# A nanobody against a BolA family regulator

The starting design is a 121-residue nanobody set against a loop and the neighbouring helices of a BolA family transcriptional regulator from unclassified Pelagibacteraceae.

Target: MDINQLSKKIENKLLNDTSIKNVKIIDNTYKHLKHNSHQKGKYHIKLEIKSEILKKTNRIQSNKVIYKILSEELKTDIHSLQISFI

Starting nanobody: QVQLVESGGGLVQAGGSLRLSCAASGFTFSTYAMHWYRQAPGKEREWVAAIGGISLLTHYADSVKGRFTISRDNAKNTVYLQMNSLKPEDTAVYYCNVKRRSVGGPSEEYWGQGTQVTVSA

This is the structural model for those sequences.
């Protein structure tokens, strides 16, 4: 799955699951290119998520919500995931 | 074609309970948040509760917190609203709702026909 397909999949899943108003997806894979891994085709992703409810929630619990929504993608397409709530 | 069908409404005395159901079809139910709204006579439709698809995170309007519980059964494509400690001001037509958003596409919103809940003093 290329980064554009993955980004659309992530954004659609987040926007349609619960009270997430906006999502910005940042591909940080270029920062890890010297990492010699057999996991080529997996990405380093940062999410900037606008959600009043998740921003007010405990940070650990808010992260768990996002990991639950993206559990499939975390197994197959995402090597690392960084999350910021704004 | 998206369809939402509410059921379980009726007449109940204040302090009583009802459980509403909304059967959904025509979309991948398990991945979308589902909502309940209500509309009392002469008033605008108001949001009541929501439940996430995968996250199962629940949210409630202040007026129903602690009395109403939203839930879902993804195997039955059904969302529920358990309404306890009912008050006359809960009298309304209750609607099931789903909002579908696509990257780069229009947002779509679907409603059921509604089910009447009447709470007598």
């Amino acid at each position: 799955m290329d980064i554009n397909q993955l980004s659309k999949k992530i954004e659609n899943k987040l926007l349609n699951d619960t009270s997430i108003k906006n999502v910005k997806i940042i591909d940080n894979t270029y920062k890890h290119l010297k990492h010699n891994s057999h996991q080529k085709g997996k990405y380093h992703i940062k999410l900037e998520i606008k959600s009043e409810i998740l921003k007010k929630t405990n940070r650990i619990q808010s992260n768990k919500v996002i990991y639950k929504i993206l559990s499939e993608e975390l197994k197959t397409d995402i090597h690392s995931l960084q999350i910021s709530f704004i | 074609q998206v369809q939402l069908v509410e059921s379980g409404g009726g007449l109940v005395q204040a302090g009583g309970s009802l459980r509403l159901s909304c059967a959904a079809s025509g979309f991948t139910f398990s991945t979308y948040a589902m909502h309940w709204y209500r509309q009392a006579p002469g008033k605008e439709r108001e949001w009541v509760a929501a439940i996430g698809g995968i996250s199962l995170l629940t949210h409630y309007a202040d007026s129903v917190k602690g009395r109403f519980t939203i839930s879902r059964d993804n195997a039955k494509n059904t969302v529920y609203l358990q309404m306890n400690s009912l008050k006359p001001e809960d009298t309304a037509v209750y609607y099931c709702n789903v909002k579908r958003r696509s990257v780069g596409g229009p947002s779509e919103e679907y409603w059921g026909q509604g089910t009447q809940v009447t709470v007598s003093a």

All structures and outcomes here come from computation, with no measured affinities behind them. Numbering is sequential along each chain, not an antibody scheme.

In CDR1, Tyr32 rests against target Asn16, and Ala33 pairs with its backbone. CDR2 surrounds target Asp17 with hydrogen bonds from Gly53, Ile54 and Ser55 and reaches target Lys68 and Ile69, while its His59 meets target Ile53. In CDR3, Arg101 lies along target Leu15, Asn16 and Ile20, and Val103 meets target Lys8, Glu11 and Asn12.

## CDR2 and its neighbouring loops

The first candidate is I54L. Binder Ile54 contacts target Lys68 and Ile69, and its backbone bonds to Asp17. The predicted outcome is a gain in binding, making this the current lead. Leucine keeps the Asp17 bond and Ile69 contact but leaves Lys68, while binder Arg101 gains a hydrogen bond to the backbone of target Lys21. Moving the side-chain branch outward may let the loops settle differently.

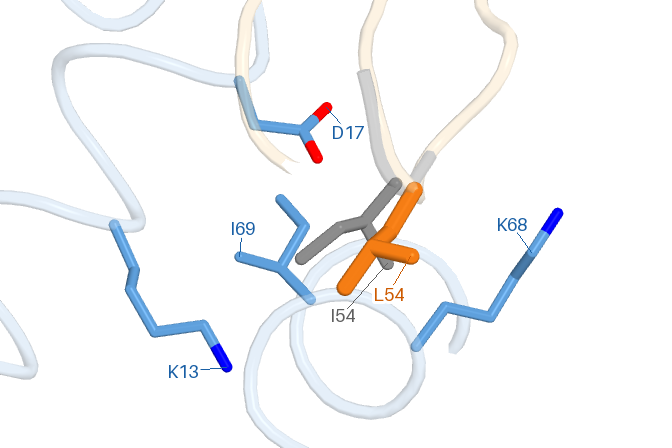
I54L, old side chain in gray and new in orange, with target Lys13, Asp17, Lys68 and Ile69 in blue. Only one of the repeated predictions is pictured each time, with dashes for its possible hydrogen bonds; some don't hold up in repeat predictions, and the text doesn't count them.

S55E+V103M changes the serine that bonds to target Asp17 and touches Ile69, and the valine against target Glu11 and Asn12. With both in place, the binder is predicted to fall far below the current lead. It has no reliable placement. A carboxylate beside Asp17 would plausibly be repelled, although the methionine may contribute.

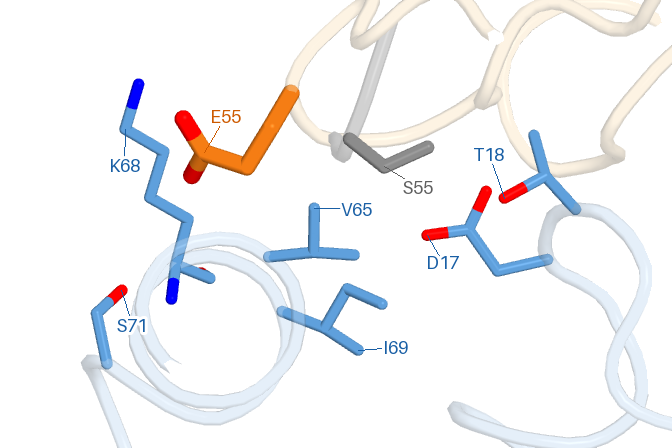
S55E with target Asp17, Thr18, Lys68 and Ile69.

K99L replaces a CDR3 lysine that only grazes target Asn16. The variant looks like a worse binder than the current lead in the model. Leucine is equally peripheral, and binder Arg101 loses its bond to target Lys21, so the lysine may support the loop indirectly.

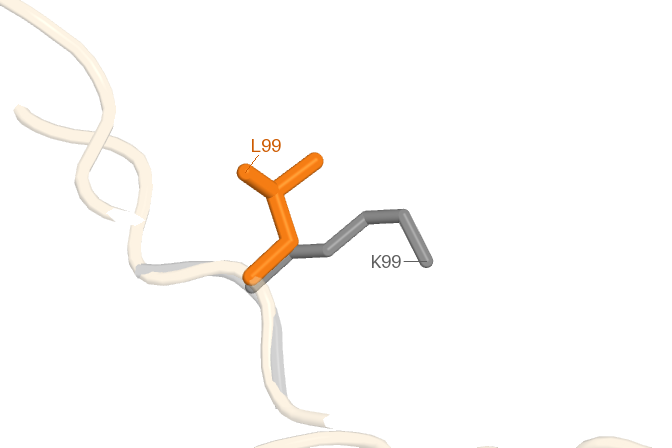
K99L, with no target residue near enough to draw.

T31V+L54I+H59Y alters a threonine at the fringe of target Lys13, Asn16 and Asp17, the leucine on Ile69, and a histidine that bonds to Thr18 and touches Ile53. If these are introduced, the computed verdict is impaired binding. Valine stays marginal, isoleucine regains target Lys68, and tyrosine keeps the histidine's contacts. Undoing I54L may cost something, but the contacts do not explain the loss.

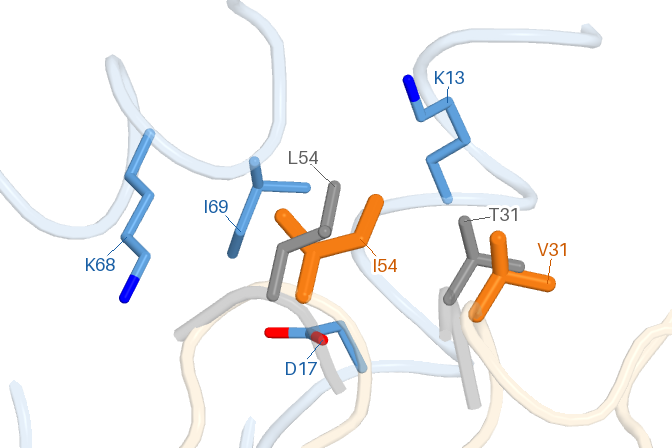
L54I and T31V with target Lys13, Asp17, Lys68 and Ile69.

## CDR3 and the target's Leu15 to Lys21 stretch

R101Y replaces an arginine that lies against target Leu15 and hydrogen-bonds to the backbones of Leu15, Ile20 and Lys21. The predicted outcome is a loss of binding. Tyrosine contacts target Leu15 and Asn16 and retains the main-chain bond to Asn16, but the side-chain bonds vanish and CDR2 slips off target Ile69 and Val65. A ring probably cannot replace a guanidinium reaching several backbone carbonyls.

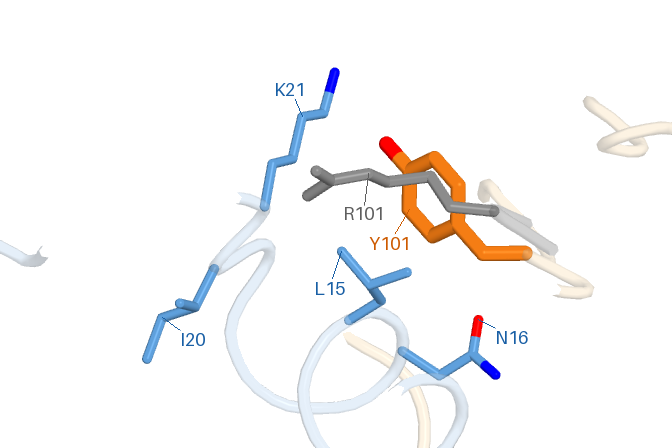
R101Y with target Leu15, Asn16, Ile20 and Lys21.

Y32N+R100Q+V103L changes the tyrosine against target Asn16, an arginine that merely brushes it, and the valine at Glu11 and Asn12. So modified, the binder is expected to underperform the current lead by a wide margin. Binder Asn32 scarcely reaches Asn16, and Leu103 meets target Lys8 and Asn12 without the backbone bond. Binder His59 and Arg101 also lose hydrogen bonds, suggesting a broad disturbance with no single identifiable cause.

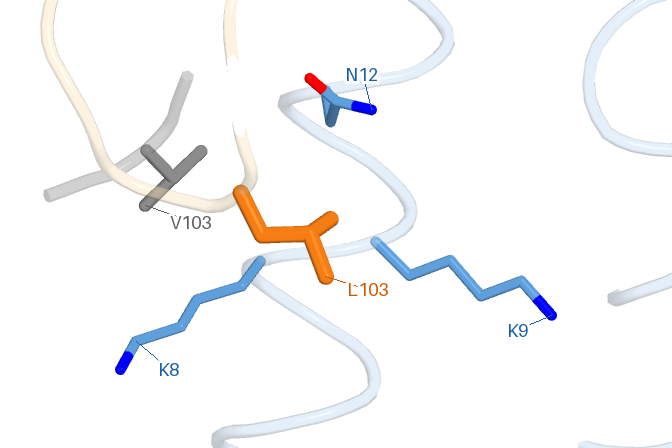
V103L with target Lys8, Lys9 and Asn12, the old binder superposed on the new pose.

S55N+V103T puts an amide in place of the hydroxyl bonded to target Asp17 and makes the residue against Glu11 polar. In the prediction, this looks like a far worse binder than the current lead. No dependable pose emerges. Asparagine may be too long for serine's bonding geometry, though the two substitutions cannot be separated.

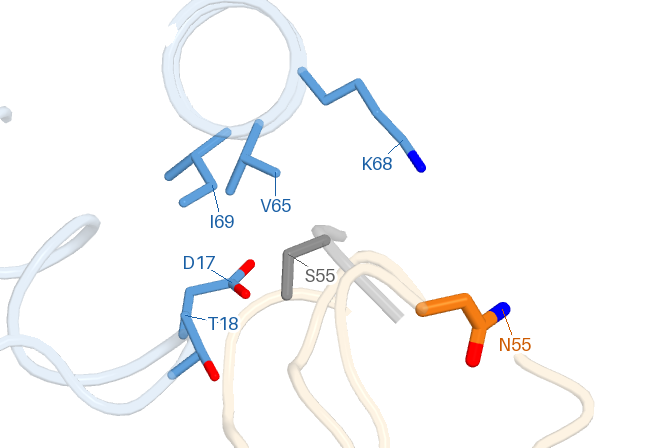
S55N, superposed on the earlier pose, with target Asp17, Thr18, Val65 and Ile69.

S55T+R100G+R101F alters that same serine, the arginine skimming target Asn16, and the arginine bonded to the target backbone. The computed verdict is severe impairment. The binder's position becomes uncertain. Phenylalanine cannot donate arginine's hydrogen bonds, glycine may loosen CDR3, and threonine's methyl may crowd the Asp17 site.

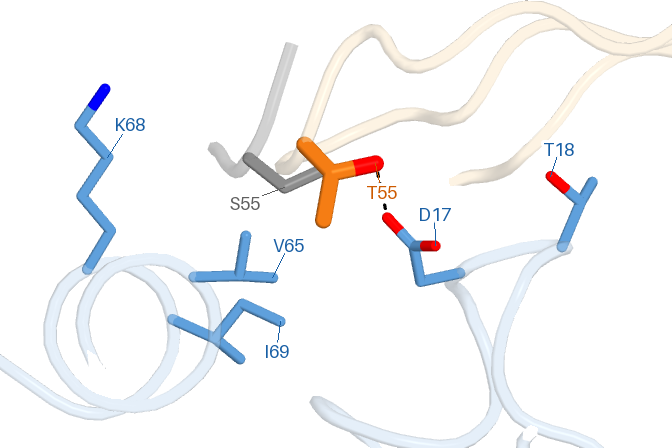
S55T with target Asp17, Thr18, Val65 and Ile69.

Y32F+R101S+S102I removes the hydroxyl from the ring on target Asn16, shortens the backbone-binding arginine, and enlarges a serine just within reach of target Asn12. The outcome is a predicted loss of binding. Phenylalanine keeps its Asn16 contact. Binder Ser101 still meets Leu15 and Asn16 but lacks arginine's side-chain bonds, and several CDR2 contacts go. The resemblance to R101Y makes position 101 the likeliest cause.

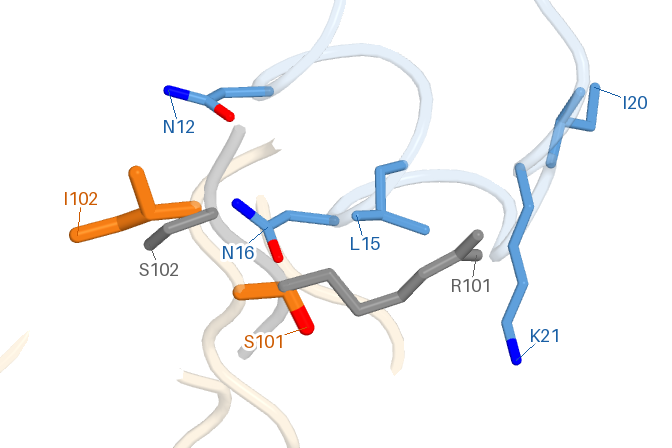
R101S and S102I with target Asn12, Leu15, Asn16, Ile20 and Lys21.

## CDR2 between target Asp17 and the helices

L54F puts a ring where the binder's leucine touches target Ile69. With it in place, the modelled binder falls far short of the current lead. Phenylalanine makes backbone bonds to target Asp17 and Lys68 but loses the Ile69 contact, and binder His59 releases target Thr18. The site seems to suit a smaller aliphatic group.

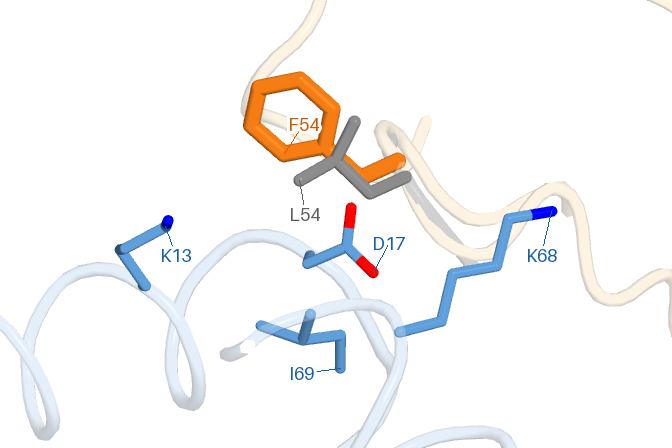
L54F with target Lys13, Asp17, Lys68 and Ile69.

G52P+L54M changes that leucine along with a glycine lightly touching target Asp17 and Thr18. The variant is predicted to be a much poorer binder than the current lead. It cannot be placed with confidence. Proline could distort the turn around Asp17, but methionine's share is unknown.

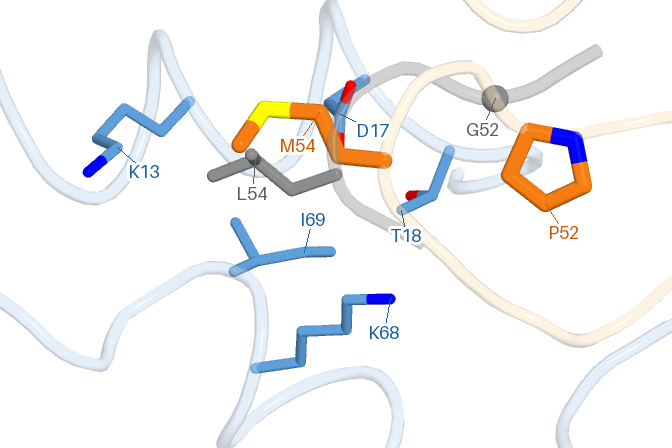
L54M and G52P with target Asp17, Thr18, Lys68 and Ile69.

S55L+L57G replaces the serine at target Asp17 and a leucine resting on target Thr18 and Val65. If both are introduced, binding is expected to suffer greatly. The model offers no trustworthy arrangement. The pair removes a hydrogen-bonding hydroxyl and a hydrophobic contact, either of which could matter.

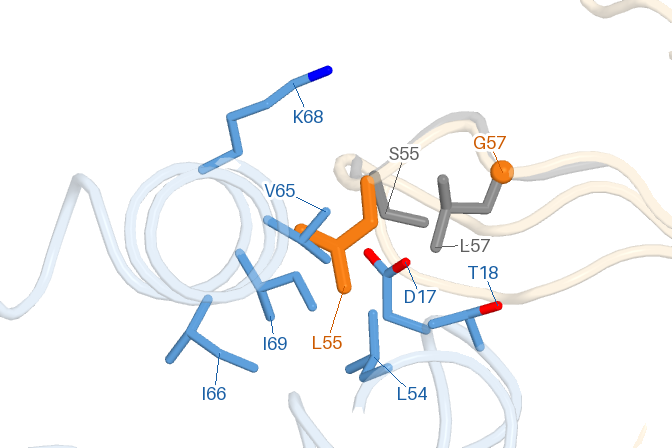
S55L and L57G, superposed on the earlier pose, with target Asp17, Thr18, Leu54 and Val65.

L57F+V103I enlarges the leucine on target Thr18 and Val65 and the valine on Glu11. The computed outcome is a gain in binding, and both join I54L in the current lead. Phenylalanine spans target Ile53, Leu54, Thr57 and Val65, while isoleucine lies against Glu11 and Asn12. Some contacts go, including hydrogen bonds to target Asn12, Leu15 and Thr18. Burying more nonpolar surface probably compensates, though this candidate cannot divide the credit.

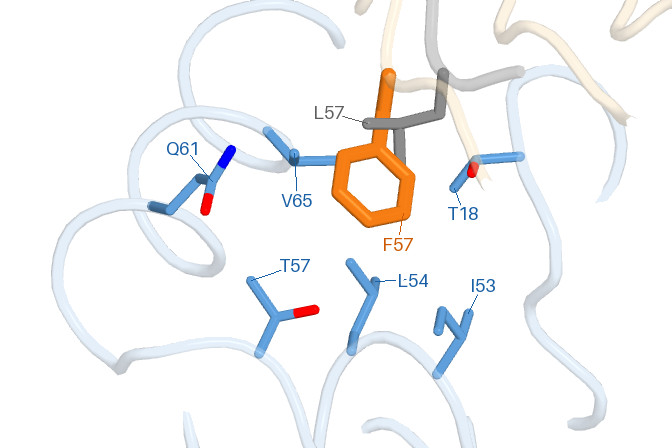
L57F with target Thr18, Ile53, Leu54, Thr57, Gln61 and Val65.

T31V+S55F changes the threonine at the edge of target Asn16 and Asp17, and the Asp17-bonded serine, now against target Val65 and Ile69. With these in place, the binder is predicted to trail the current lead badly. Its pose is unresolved. A phenyl ring probably cannot fit the serine's space, and it offers Asp17 no hydroxyl.

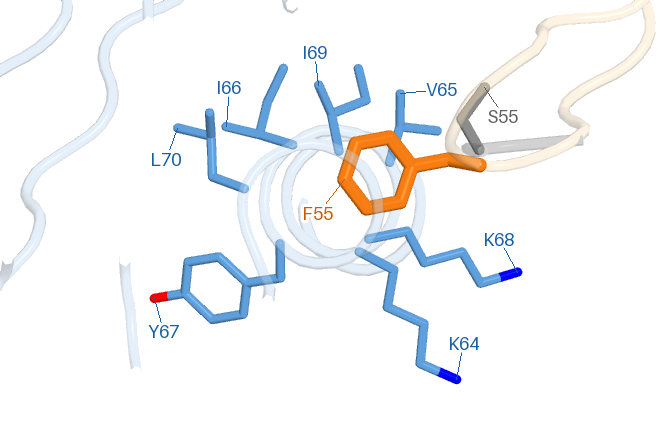
S55F, superposed on the earlier pose, with target Val65, Lys68 and Ile69.

T31V+G52L+G53D takes the same threonine plus two binder glycines: Gly52 grazes target Asp17, and Gly53 bonds to it through the backbone. This looks like a far weaker binder than the current lead in the model. No convincing complex forms. Added side chains may strain the turn, and aspartate would bring a like charge beside Asp17.

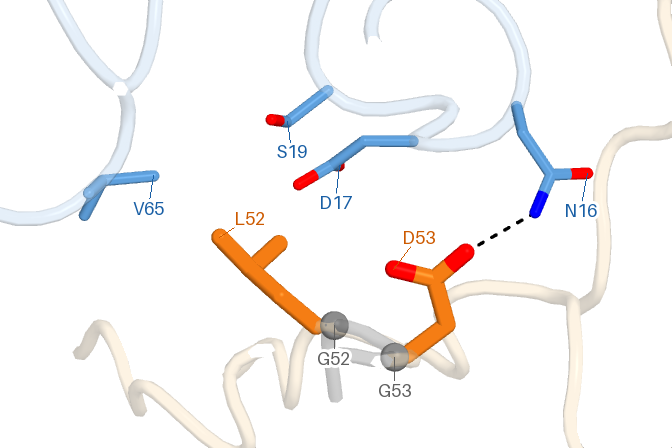
G52L and G53D with target Asn16, Asp17, Ser19 and Val65.

S55P changes only the serine, which holds target Asp17 through both backbone and side chain. The predicted verdict is a large impairment. There is no reliable pose to inspect, but proline lacks both the amide hydrogen and the hydroxyl, so it presumably forfeits both interactions.

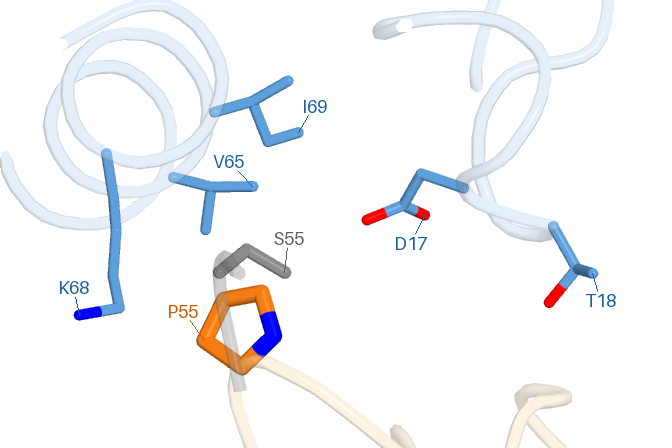
S55P with target Asp17, Thr18, Val65 and Ile69.

## CDR1 and CDR2 around target Thr18

A33L+L54I+L56Q changes the alanine paired with the backbone of target Asn16, the leucine now making only its backbone bond to Asp17, and a leucine with no consistent target contact. The outcome is a predicted gain in binding, and all three enter the current lead. Binder Leu33 keeps the pairing and adds contacts with target Thr18 and Ser19. Binder Ile54 recovers target Lys68 and Ile69, and the Ser55 backbone bonds to Lys68, while Gln56 stays uninvolved. The extra packing plausibly helps, but no substitution is isolated.

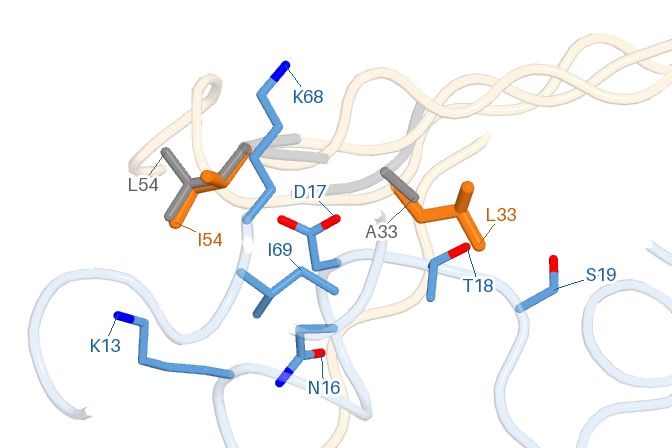
L54I and A33L with target Asn16, Asp17, Thr18, Ser19, Lys68 and Ile69.

F57L restores leucine where the ring covers target Ile53, Leu54, Thr57, Gln61 and Val65. With it in place, the binder is expected to fall well below the current lead, a large loss. Leucine only skims target Thr18 and Leu54, and binder Leu33 and His59 lose hold of target Ser19. This single change suggests that the ring both fills the patch and steadies neighbouring contacts.

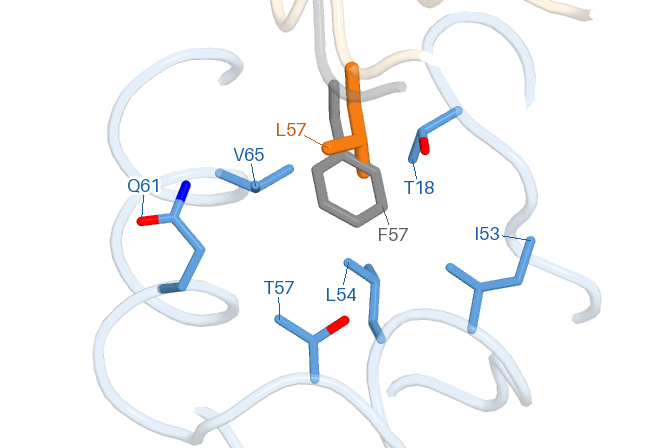
F57L with target Thr18, Ile53, Leu54, Thr57, Gln61 and Val65.

## The whole interface

The best design carries A33L+L56Q+L57F+V103I, with position 54 back at isoleucine. It is predicted to bind far better than the start, with a confidently modelled interface.

Final nanobody: QVQLVESGGGLVQAGGSLRLSCAASGFTFSTYLMHWYRQAPGKEREWVAAIGGISQFTHYADSVKGRFTISRDNAKNTVYLQMNSLKPEDTAVYYCNVKRRSIGGPSEEYWGQGTQVTVSA

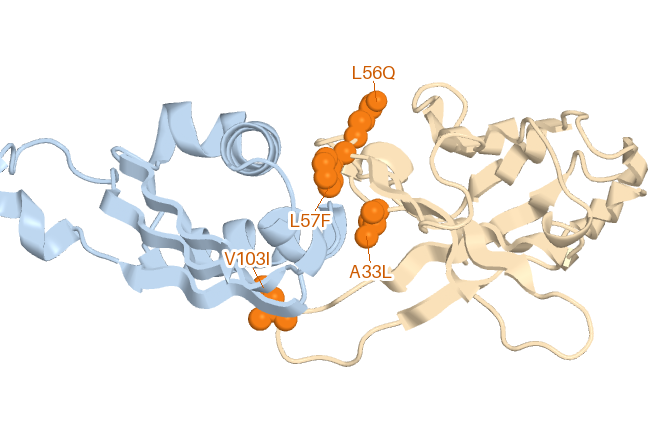
The final complex, target in pale blue and binder in pale orange, with side chains that differ from the start as orange spheres.

The predictions favor a polar centre flanked by hydrophobic packing. At the centre, binder Gly53, the backbone of residue 54 and Ser55 hold target Asp17, while Arg101 donates hydrogen bonds to the target backbone at Ile20 and Lys21. Around it, they favor phenylalanine at binder position 57 and a branched aliphatic residue at 54, where leucine wins the direct comparison but isoleucine serves in the best design. Binder Tyr32 keeps a ring against target Asn16. Leu33 and Ile103 add packing, though both are supported only in combinations.

The predictions argue against replacing binder Ser55 or Arg101, and against phenylalanine at 54 or leucine at 99. On the less direct evidence of combined substitutions, they also favor keeping Gly52 and Gly53, so that the turn around target Asp17 stays free of added bulk, proline and negative charge.